The target is a DUF6678 family protein from Bacteroidota.

Target sequence: MNFERPVKIDQIDLFIKDRFSSSFMNNAKWEKLIDTITYSIEKTYIRYKLIYSDKIYDTYLYGTSDYKPFFEEPIFYKEVEWIEFPKEYKIQDKKYIHGNLIKGAQKTIFQNINDIEKIINEMGQFLIENNNSCLKLIAYR

Starting minibinder sequence: MYVVALFEDGTILIAELVWDDGELRIFRTIYRGKVVFVFIEDGEVSAYDRRANEVPVRVLEEIN

Modelled complex:
């Protein structure tokens, strides 16, 4: 779901400065992270939070030059407070029963978050937290 | 809905509508290997990449 930005684009940096004490990402680190992961792993699922609210979004990662954007549009890298890679996530399977499309069947997909952590650590210094169920990468604190 | 966008280097690309709240419309394209968003509000056109860098652009045409 797209969000409505509560500030003008030229006021985003001030919003960040007023709300957070530290920044651990920049544009180059985001692009390197995204492209390295999507080059190394065929399909990666994330949850992410923007700086504006407690709402949690989810997406598969796509490379920075892919037609399908990495985050829900239209957001900028600096608007992402954190992302997380869950060890498992659920997708809704679709079935046809008597010619009707039925939603509700769920399928659990697993991700190797230790492999993801290794890839991230090889790229450089990132603020990451691994609790064995989820790997969290923090852009602001 | 689409717009035809003219970039500073003479490149012409089609951008696809990805947001419309009745006051602001935002279109997306890939320009020089990067996602670029084209904003149209009150007849004014601006564009930004994912880094929030402004990208000079002009809208030549709107396509339904």
């Amino acid at each position: 779901m797209n969000f409505e930005r509560p500030v003008k684009i030229d006021q985003i940096d001030l919003f960040i400065k007023d709300r957070f004490s530290s920044s651990f990402m920049n544009n180059a680190k985001w692009e390197k992270l995204i492209d390295t992961i999507t080059y190394s792993i065929e399909k990666t699922y994330i949850r992410y939070k923007l700086i504006y609210s407690d709402k949690i979004y989810d997406t598969y990662l796509y490379g920075t030059s892919d037609y399908k954007p990495f985050f829900e549009e239209p957001i900028f890298y600096k608007e992402v407070e954190w992302i997380e890679f869950p060890k498992e996530y659920k997708i809704q399977d679709k079935k046809y029963i008597h010619g009707n499309l039925i939603k509700g069947a769920q399928k659990t997909i697993f991700q190797n978050i230790n492999d993801i952590e290794k890839i991230i650590n090889e790229m450089g210094q990132f603020l990451i937290e691994n609790n064995n169920s989820c790997l969290k990468l923090i852009a602001y604190r | 809905m689409y717009v035809v966008a003219l970039f500073e280097d003479g490149t012409i690309l089609i951008a696809e509508l990805v947001w419309d709240d009745g006051e602001l419309r935002i279109f997306r394209t890939i320009y020089r290997g990067k996602v670029v968003f084209v904003f149209i509000e009150d007849g004014e056109v601006s564009a930004y990449d994912r880094r929030a860098n402004e990208v000079p652009v002009r809208v030549l045409e709107e396509i339904n």

All structures and effects on binding described here come from computed models of the complex, not from measurements.

## Mutant 1: Asp49Met+Arg51Leu

The Asp49Met+Arg51Leu change seems to hurt predicted binding badly, so the starting design remains the reference, the best design so far. There, binder Asp49 only grazes target Phe76, while the loop residue Arg51 lies against target Asn27 and Tyr77 and forms a salt bridge with Glu31. The mutant cannot be placed reliably on the target. Losing the charge pair is a plausible cause, but either edit could be responsible.

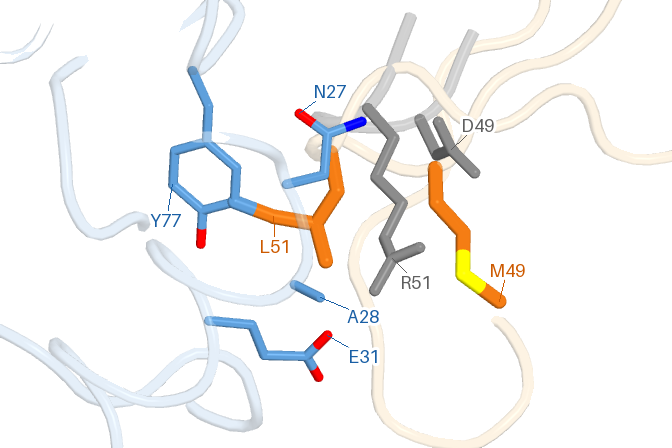
Asp49Met+Arg51Leu, with old side chains in gray, new ones in orange, and target Asn27, Ala28, Glu31 and Tyr77 in blue. In every panel, a dashed line is a polar contact in that particular model; a bond that most other predictions lack is treated as absent in the text.

## Mutant 2: Arg50Met

The likely effect of Arg50Met is that predicted binding gets neither stronger nor weaker, and the reference stands. Binder Arg50, in the same loop, rests on target Pro69 and Tyr77 and hydrogen-bonds to the backbones of Ile75 and Tyr77. Methionine keeps only the Tyr77 packing and the backbone-to-backbone bond with that residue. A long, flexible, uncharged side chain apparently suffices in this design.

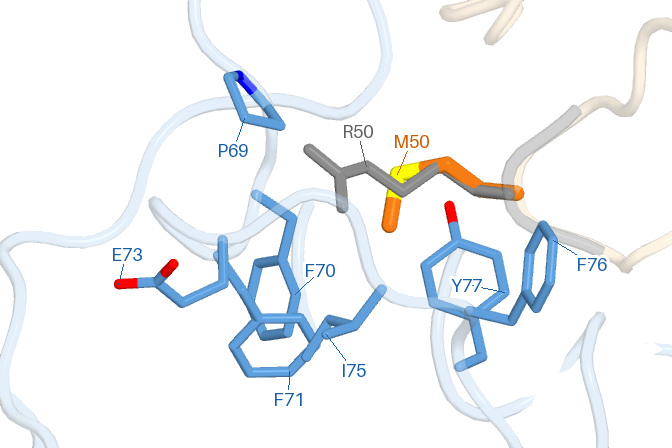
Arg50Met beside target Pro69, Ile75, Tyr77 and their neighbors.

## Mutant 3: Val35Pro+Phe39Tyr

With Val35Pro+Phe39Tyr in place, modelled binding is about the same as for the reference, and neither edit is kept. Both sit on the binder's fourth strand. Position 35 only brushes the target with either side chain, while Tyr39 gives up phenylalanine's packing against target Ile9. The binder shifts and its Ala52 reaches Ile9 instead, which may compensate.

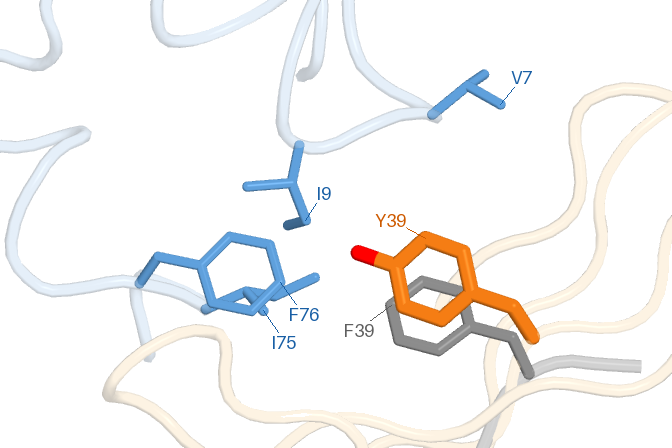
Phe39Tyr with target Val7, Ile9, Ile75 and Phe76.

## Mutant 4: Glu16Val

The Glu16Val change seems to do nothing to predicted binding and is set aside. Valine cannot make the hydrogen bond from the binder's second strand to target Tyr67, and binder Phe39 also leaves target Ile9. Meanwhile, binder Asp21 and Glu23 form salt bridges with target Arg5, and binder Leu24 settles against it, perhaps balancing the losses.

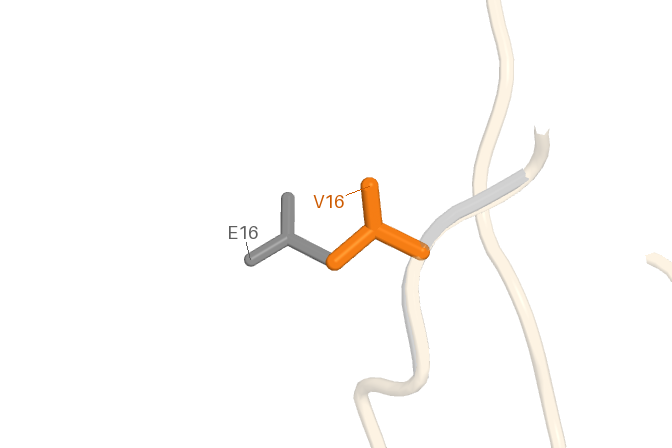
Glu16Val, with the old binder laid onto the new pose and no target residue near enough to draw.

## Mutant 5: Arg28Tyr

Arg28Tyr is expected to leave binding neither stronger nor weaker, so arginine stays. From the binder's third strand, both side chains hydrogen-bond to the backbone of target Tyr67 and lean on Pro69. Those shared contacts may explain the tolerance, even though packing against Tyr67 and the hydrogen bond from binder Glu16 disappear.

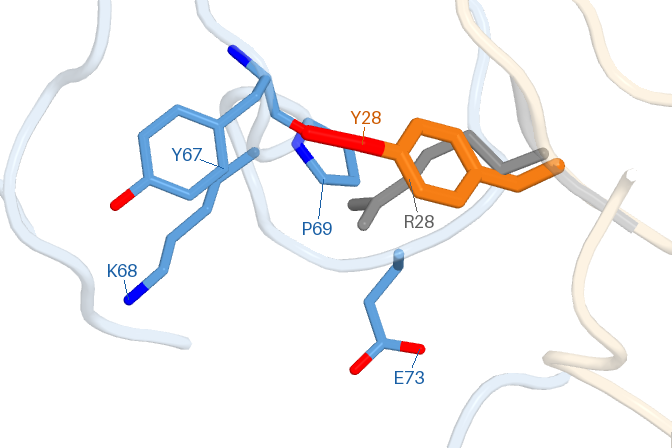
Arg28Tyr with target Tyr67, Lys68, Pro69 and Glu73.

## Mutant 6: Asp49Ala+Ala52Gln

With Asp49Ala+Ala52Gln in place, predicted binding is far weaker than for the reference, and the pair is dropped. Binder Ala52 normally sits against target Phe76, but the mutant yields no trustworthy complex. Glutamine might crowd that spot, or the loss of Asp49 might matter; this pair cannot separate the two.

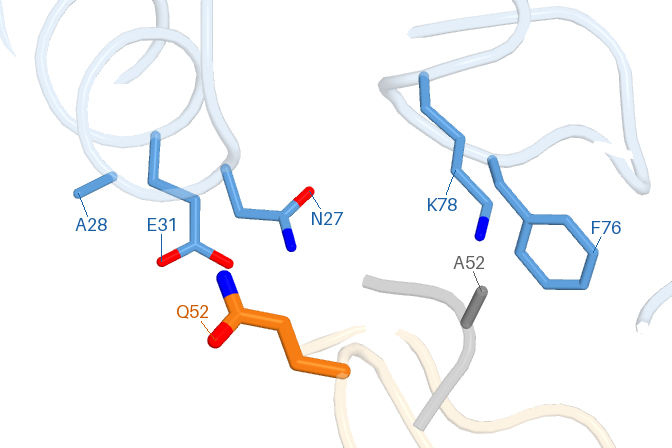
Ala52Gln laid onto the earlier design's pose, with target Asn27, Ala28, Glu31, Phe76 and Lys78.

## Mutant 7: Asp49Ala

Asp49Ala alone seems to hurt greatly in the model and is discarded. The binder again finds no dependable position, so this edit is enough to account for the previous result. Contacts do not explain why, since Asp49 hardly meets target Phe76. From the fifth strand, it may help shape the adjoining binder loop that carries Arg50 and Arg51.

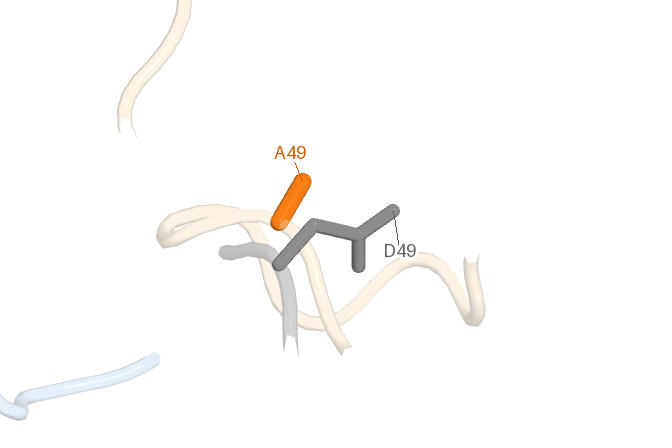
Asp49Ala, with no target residue close enough to draw.

## Mutant 8: Tyr48Leu+Arg51Lys

The likely effect of Tyr48Leu+Arg51Lys is that computed binding gets much weaker, leaving the reference unchanged. Binder Tyr48, on the fifth strand, covers target Ile9 and Phe76, and leucine offers less surface. Lysine keeps the charge at position 51 but lacks arginine's flat, multiply hydrogen-bonding tip. Either loss could matter, and the mutant's placement is too uncertain to inspect.

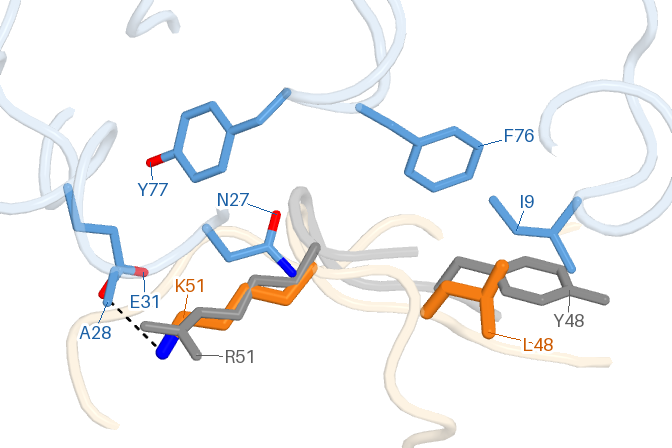
Tyr48Leu+Arg51Lys with target Ile9, Asn27, Glu31, Phe76 and Tyr77.

## Mutant 9: Arg51Ile

With Arg51Ile in place, modelled binding is far weaker than for the reference, which is retained. No convincing complex emerges, and this time binder position 51 is the only change. A branched hydrocarbon cannot pair with target Glu31 and probably substitutes poorly for arginine along Asn27 and Tyr77.

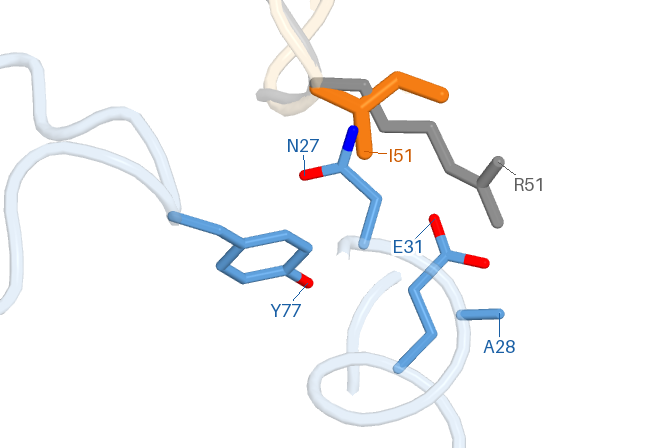
Arg51Ile with target Asn27, Ala28, Glu31 and Tyr77.

## Mutant 10: Arg50Tyr

The Arg50Tyr change seems to hurt predicted binding severely and is not adopted. The model offers no reliable arrangement of the two proteins. Because methionine is tolerated here, lost charge alone is an unlikely explanation. A broad, rigid ring may fit poorly where flexible chains lie along the target's Pro69 to Tyr77 stretch.

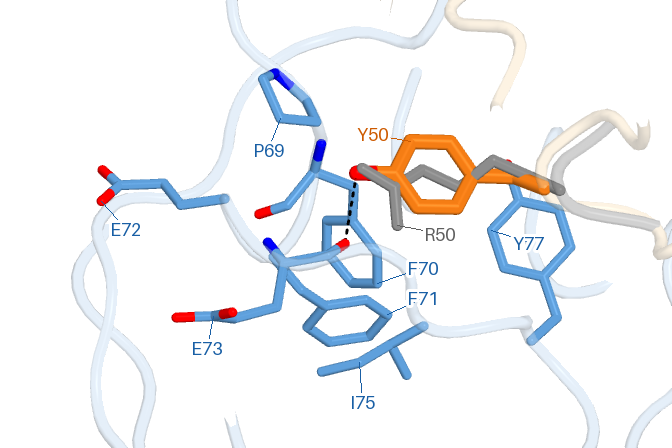
Arg50Tyr beside target Pro69 through Glu73, Ile75 and Tyr77.

## Mutant 11: Phe39Trp

The expected effect of Phe39Trp is that binding gets stronger, and this mutant becomes the reference. Phenylalanine touches target Ile9, whereas tryptophan rests on target Phe76. Its larger ring system may cover this hydrophobic patch better than phenylalanine or tyrosine does. Elsewhere, binder Trp19 gains contact with target Arg5, and binder Arg28 loses its bond to the target Tyr67 backbone.

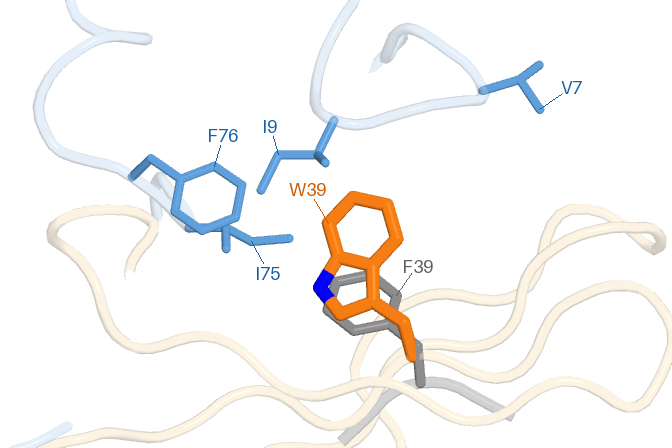
Phe39Trp with target Val7, Ile9, Ile75 and Phe76.

## Mutant 12: Arg51Asn

With Arg51Asn in place, predicted binding is much weaker than for the reference, so arginine stays. Asparagine preserves the contacts with target Asn27 and Tyr77, but the salt bridge to Glu31 becomes an ordinary hydrogen bond. Binder Trp19 also leaves target Phe3. With so much else intact, the charge pair looks important.

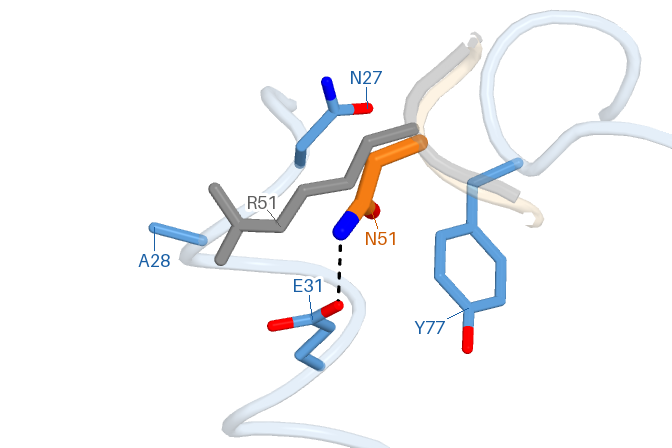
Arg51Asn with target Asn27, Ala28, Glu31 and Tyr77.

## Mutant 13: Ile26Val

The Ile26Val change seems to help modelled binding and joins Phe39Trp in the reference. This third-strand residue switches its contact from target Ile75 to Pro6. Binder Leu24 now meets target Arg5 and Pro6, and binder Arg28 meets target Pro69, although binder Tyr48 loses target Ile9. Removing one carbon may let the surrounding surfaces settle together more comfortably.

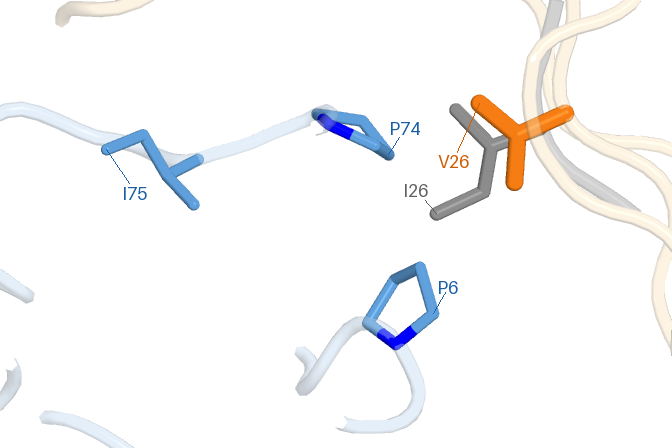
Ile26Val with target Pro6, Pro74 and Ile75.

## Mutant 14: Val35His

The likely effect of Val35His is that predicted binding gets stronger, and the edit is carried forward. Valine merely skims target Thr64, while histidine hydrogen-bonds to the backbone of target Asp66. A longer, polar side chain can use backbone groups that valine cannot, which seems to outweigh binder Arg28 losing target Pro69.

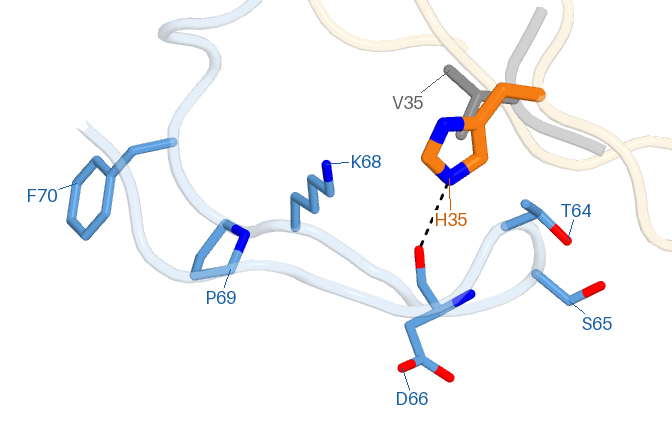
Val35His with target Thr64, Ser65, Asp66, Lys68, Pro69 and Phe70.

## Mutant 15: Asp21Asn+Leu24Asp

With Asp21Asn+Leu24Asp in place, computed binding is stronger than for the reference, and both edits are kept. Yet both binder loop positions lose contacts: Asn21 gives up the salt bridge to target Arg5, and Asp24 abandons leucine's packing against Arg5 and Pro6.

The binder shifts, however. Its Trp19 trades target Arg5 and Pro6 for Met1 and a hydrogen bond to the Phe3 backbone, and its Val18 moves from target Phe71 to Glu73. The gain may come from this reseating, and neither edit can be credited alone.

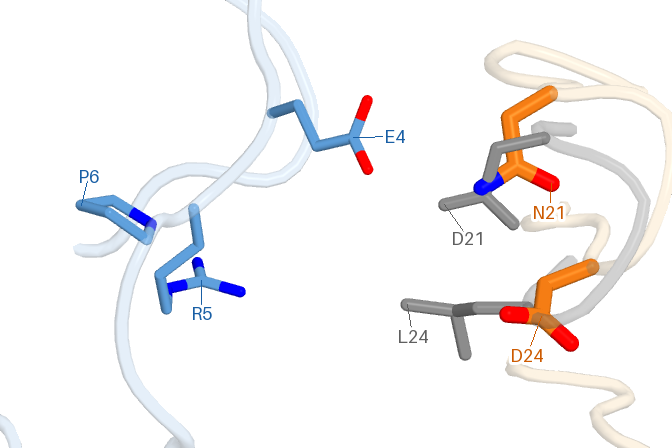
Asp21Asn+Leu24Asp with target Glu4, Arg5 and Pro6.

## Mutant 16: Trp19Phe

The Trp19Phe change seems to hurt predicted binding and is dropped. On the binder's second strand, tryptophan touches target Met1, Glu4 and Pro74 and bonds to the Phe3 backbone. Phenylalanine lies against target Asn2, Phe3 and Glu4, but has less reach and no ring NH to donate. A new hydrogen bond from binder Asn21 to target Glu4 apparently fails to compensate.

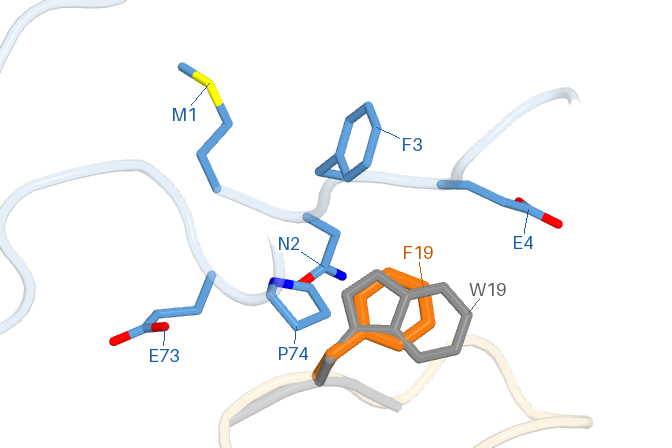
Trp19Phe with target Met1 through Glu4, Glu73 and Pro74.

## Mutant 17: Arg50Ala

The expected effect of Arg50Ala is that binding gets far weaker, and the reference holds. By now binder Arg50 lies against target Phe70 and Tyr77, bonds to the Phe71, Ile75 and Tyr77 backbones, and pairs with Glu73. Alanine retains only the Tyr77 contacts, and binder Val18 and Arg28 also lose target Glu73. Alanine is probably too short to support this network. The earlier tolerance of methionine involves both a longer side chain and a design without the Glu73 salt bridge.

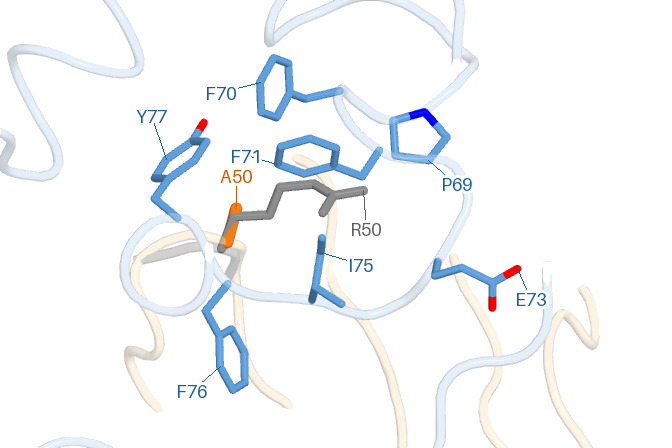
Arg50Ala with target Phe70, Phe71, Glu73, Ile75 and Tyr77.

## Mutant 18: His35Val

With His35Val in place, modelled binding is far weaker than for the reference, so histidine stays. Restoring valine removes the bond to the target Asp66 backbone and the packing that histidine now makes with target Phe70. Binder Arg28 gains contact with target Tyr67, evidently too little in exchange. The reversal supports histidine's value even after the binder has shifted.

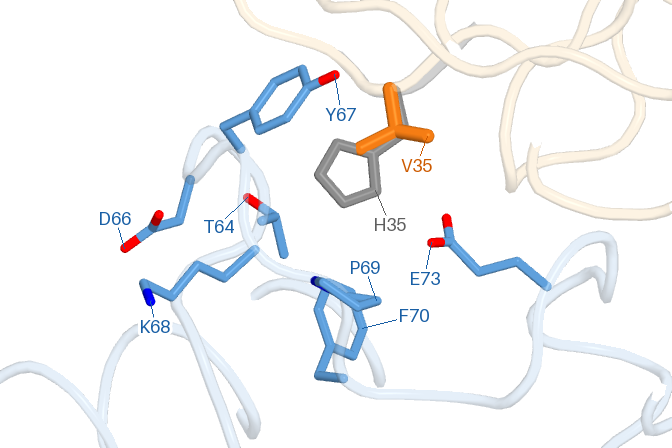
His35Val with target Thr64, Asp66, Tyr67, Phe70 and nearby residues.

## Mutant 19: Trp19Met+Arg51Ser

The Trp19Met+Arg51Ser change seems to hurt predicted binding, and neither edit is kept. Binder Met19 touches only target Asn2, in place of tryptophan's broad contact and hydrogen bond. Binder Ser51 touches target Asn27 and bonds to it through its own backbone, but loses Tyr77 and the Glu31 salt bridge. Either edit could contribute, and the contacts do not explain why the decline is milder than with the other edits at position 51.

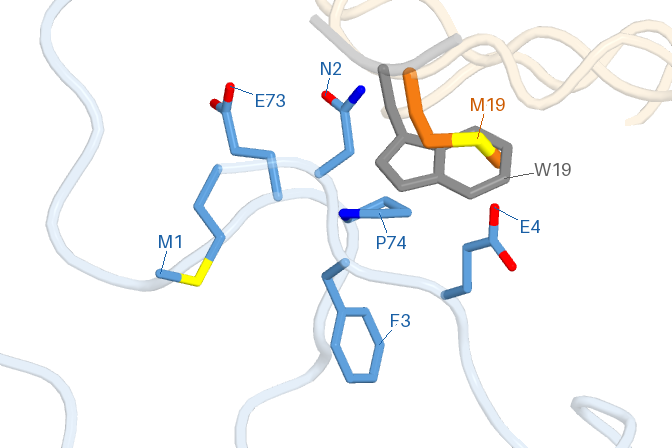
Trp19Met with target Met1 through Glu4, Glu73 and Pro74.

## The resulting design

The best design is mutant 15, which carries Asp21Asn+Leu24Asp+Ile26Val+Val35His+Phe39Trp. It is predicted to bind far better than the starting design, with a confidently modelled interface.

Final sequence: MYVVALFEDGTILIAELVWDNGEDRVFRTIYRGKHVFVWIEDGEVSAYDRRANEVPVRVLEEIN

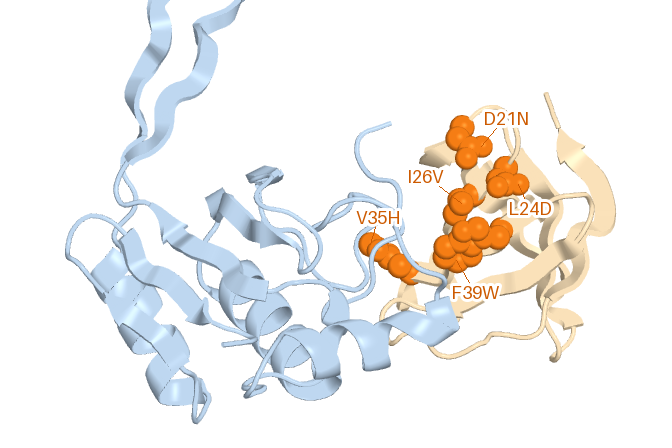
The whole final complex, with the target in pale blue, the binder in pale orange and side chains that differ from the start as orange spheres.

## What this target wants

The predictions favor a binder that engages the target loop from Thr64 to Phe76 through both its backbone and its side chains. Histidine suits binder position 35, where it reaches the target Asp66 backbone and Phe70. Arginines at binder positions 28 and 50 combine bonds to the target backbone with salt bridges to Glu73, although each accepts an uncharged substitute in the starting design. A third arginine, at 51, pairs with target Glu31 on a nearby helix.

They also favor large aromatic side chains: binder Trp39, alongside Tyr48, over target Ile9 and Phe76, and binder Trp19 against the target's N-terminus and Pro74. The smaller valine is preferred to isoleucine at binder position 26, and Asn21 and Asp24 are supported only as a pair.

In the binder, the predictions argue against tyrosine or alanine at 50, an uncharged residue at 51, a smaller ring at 19 and valine at 35. They also argue against replacing Asp49, which appears to matter despite having almost no contact with the target.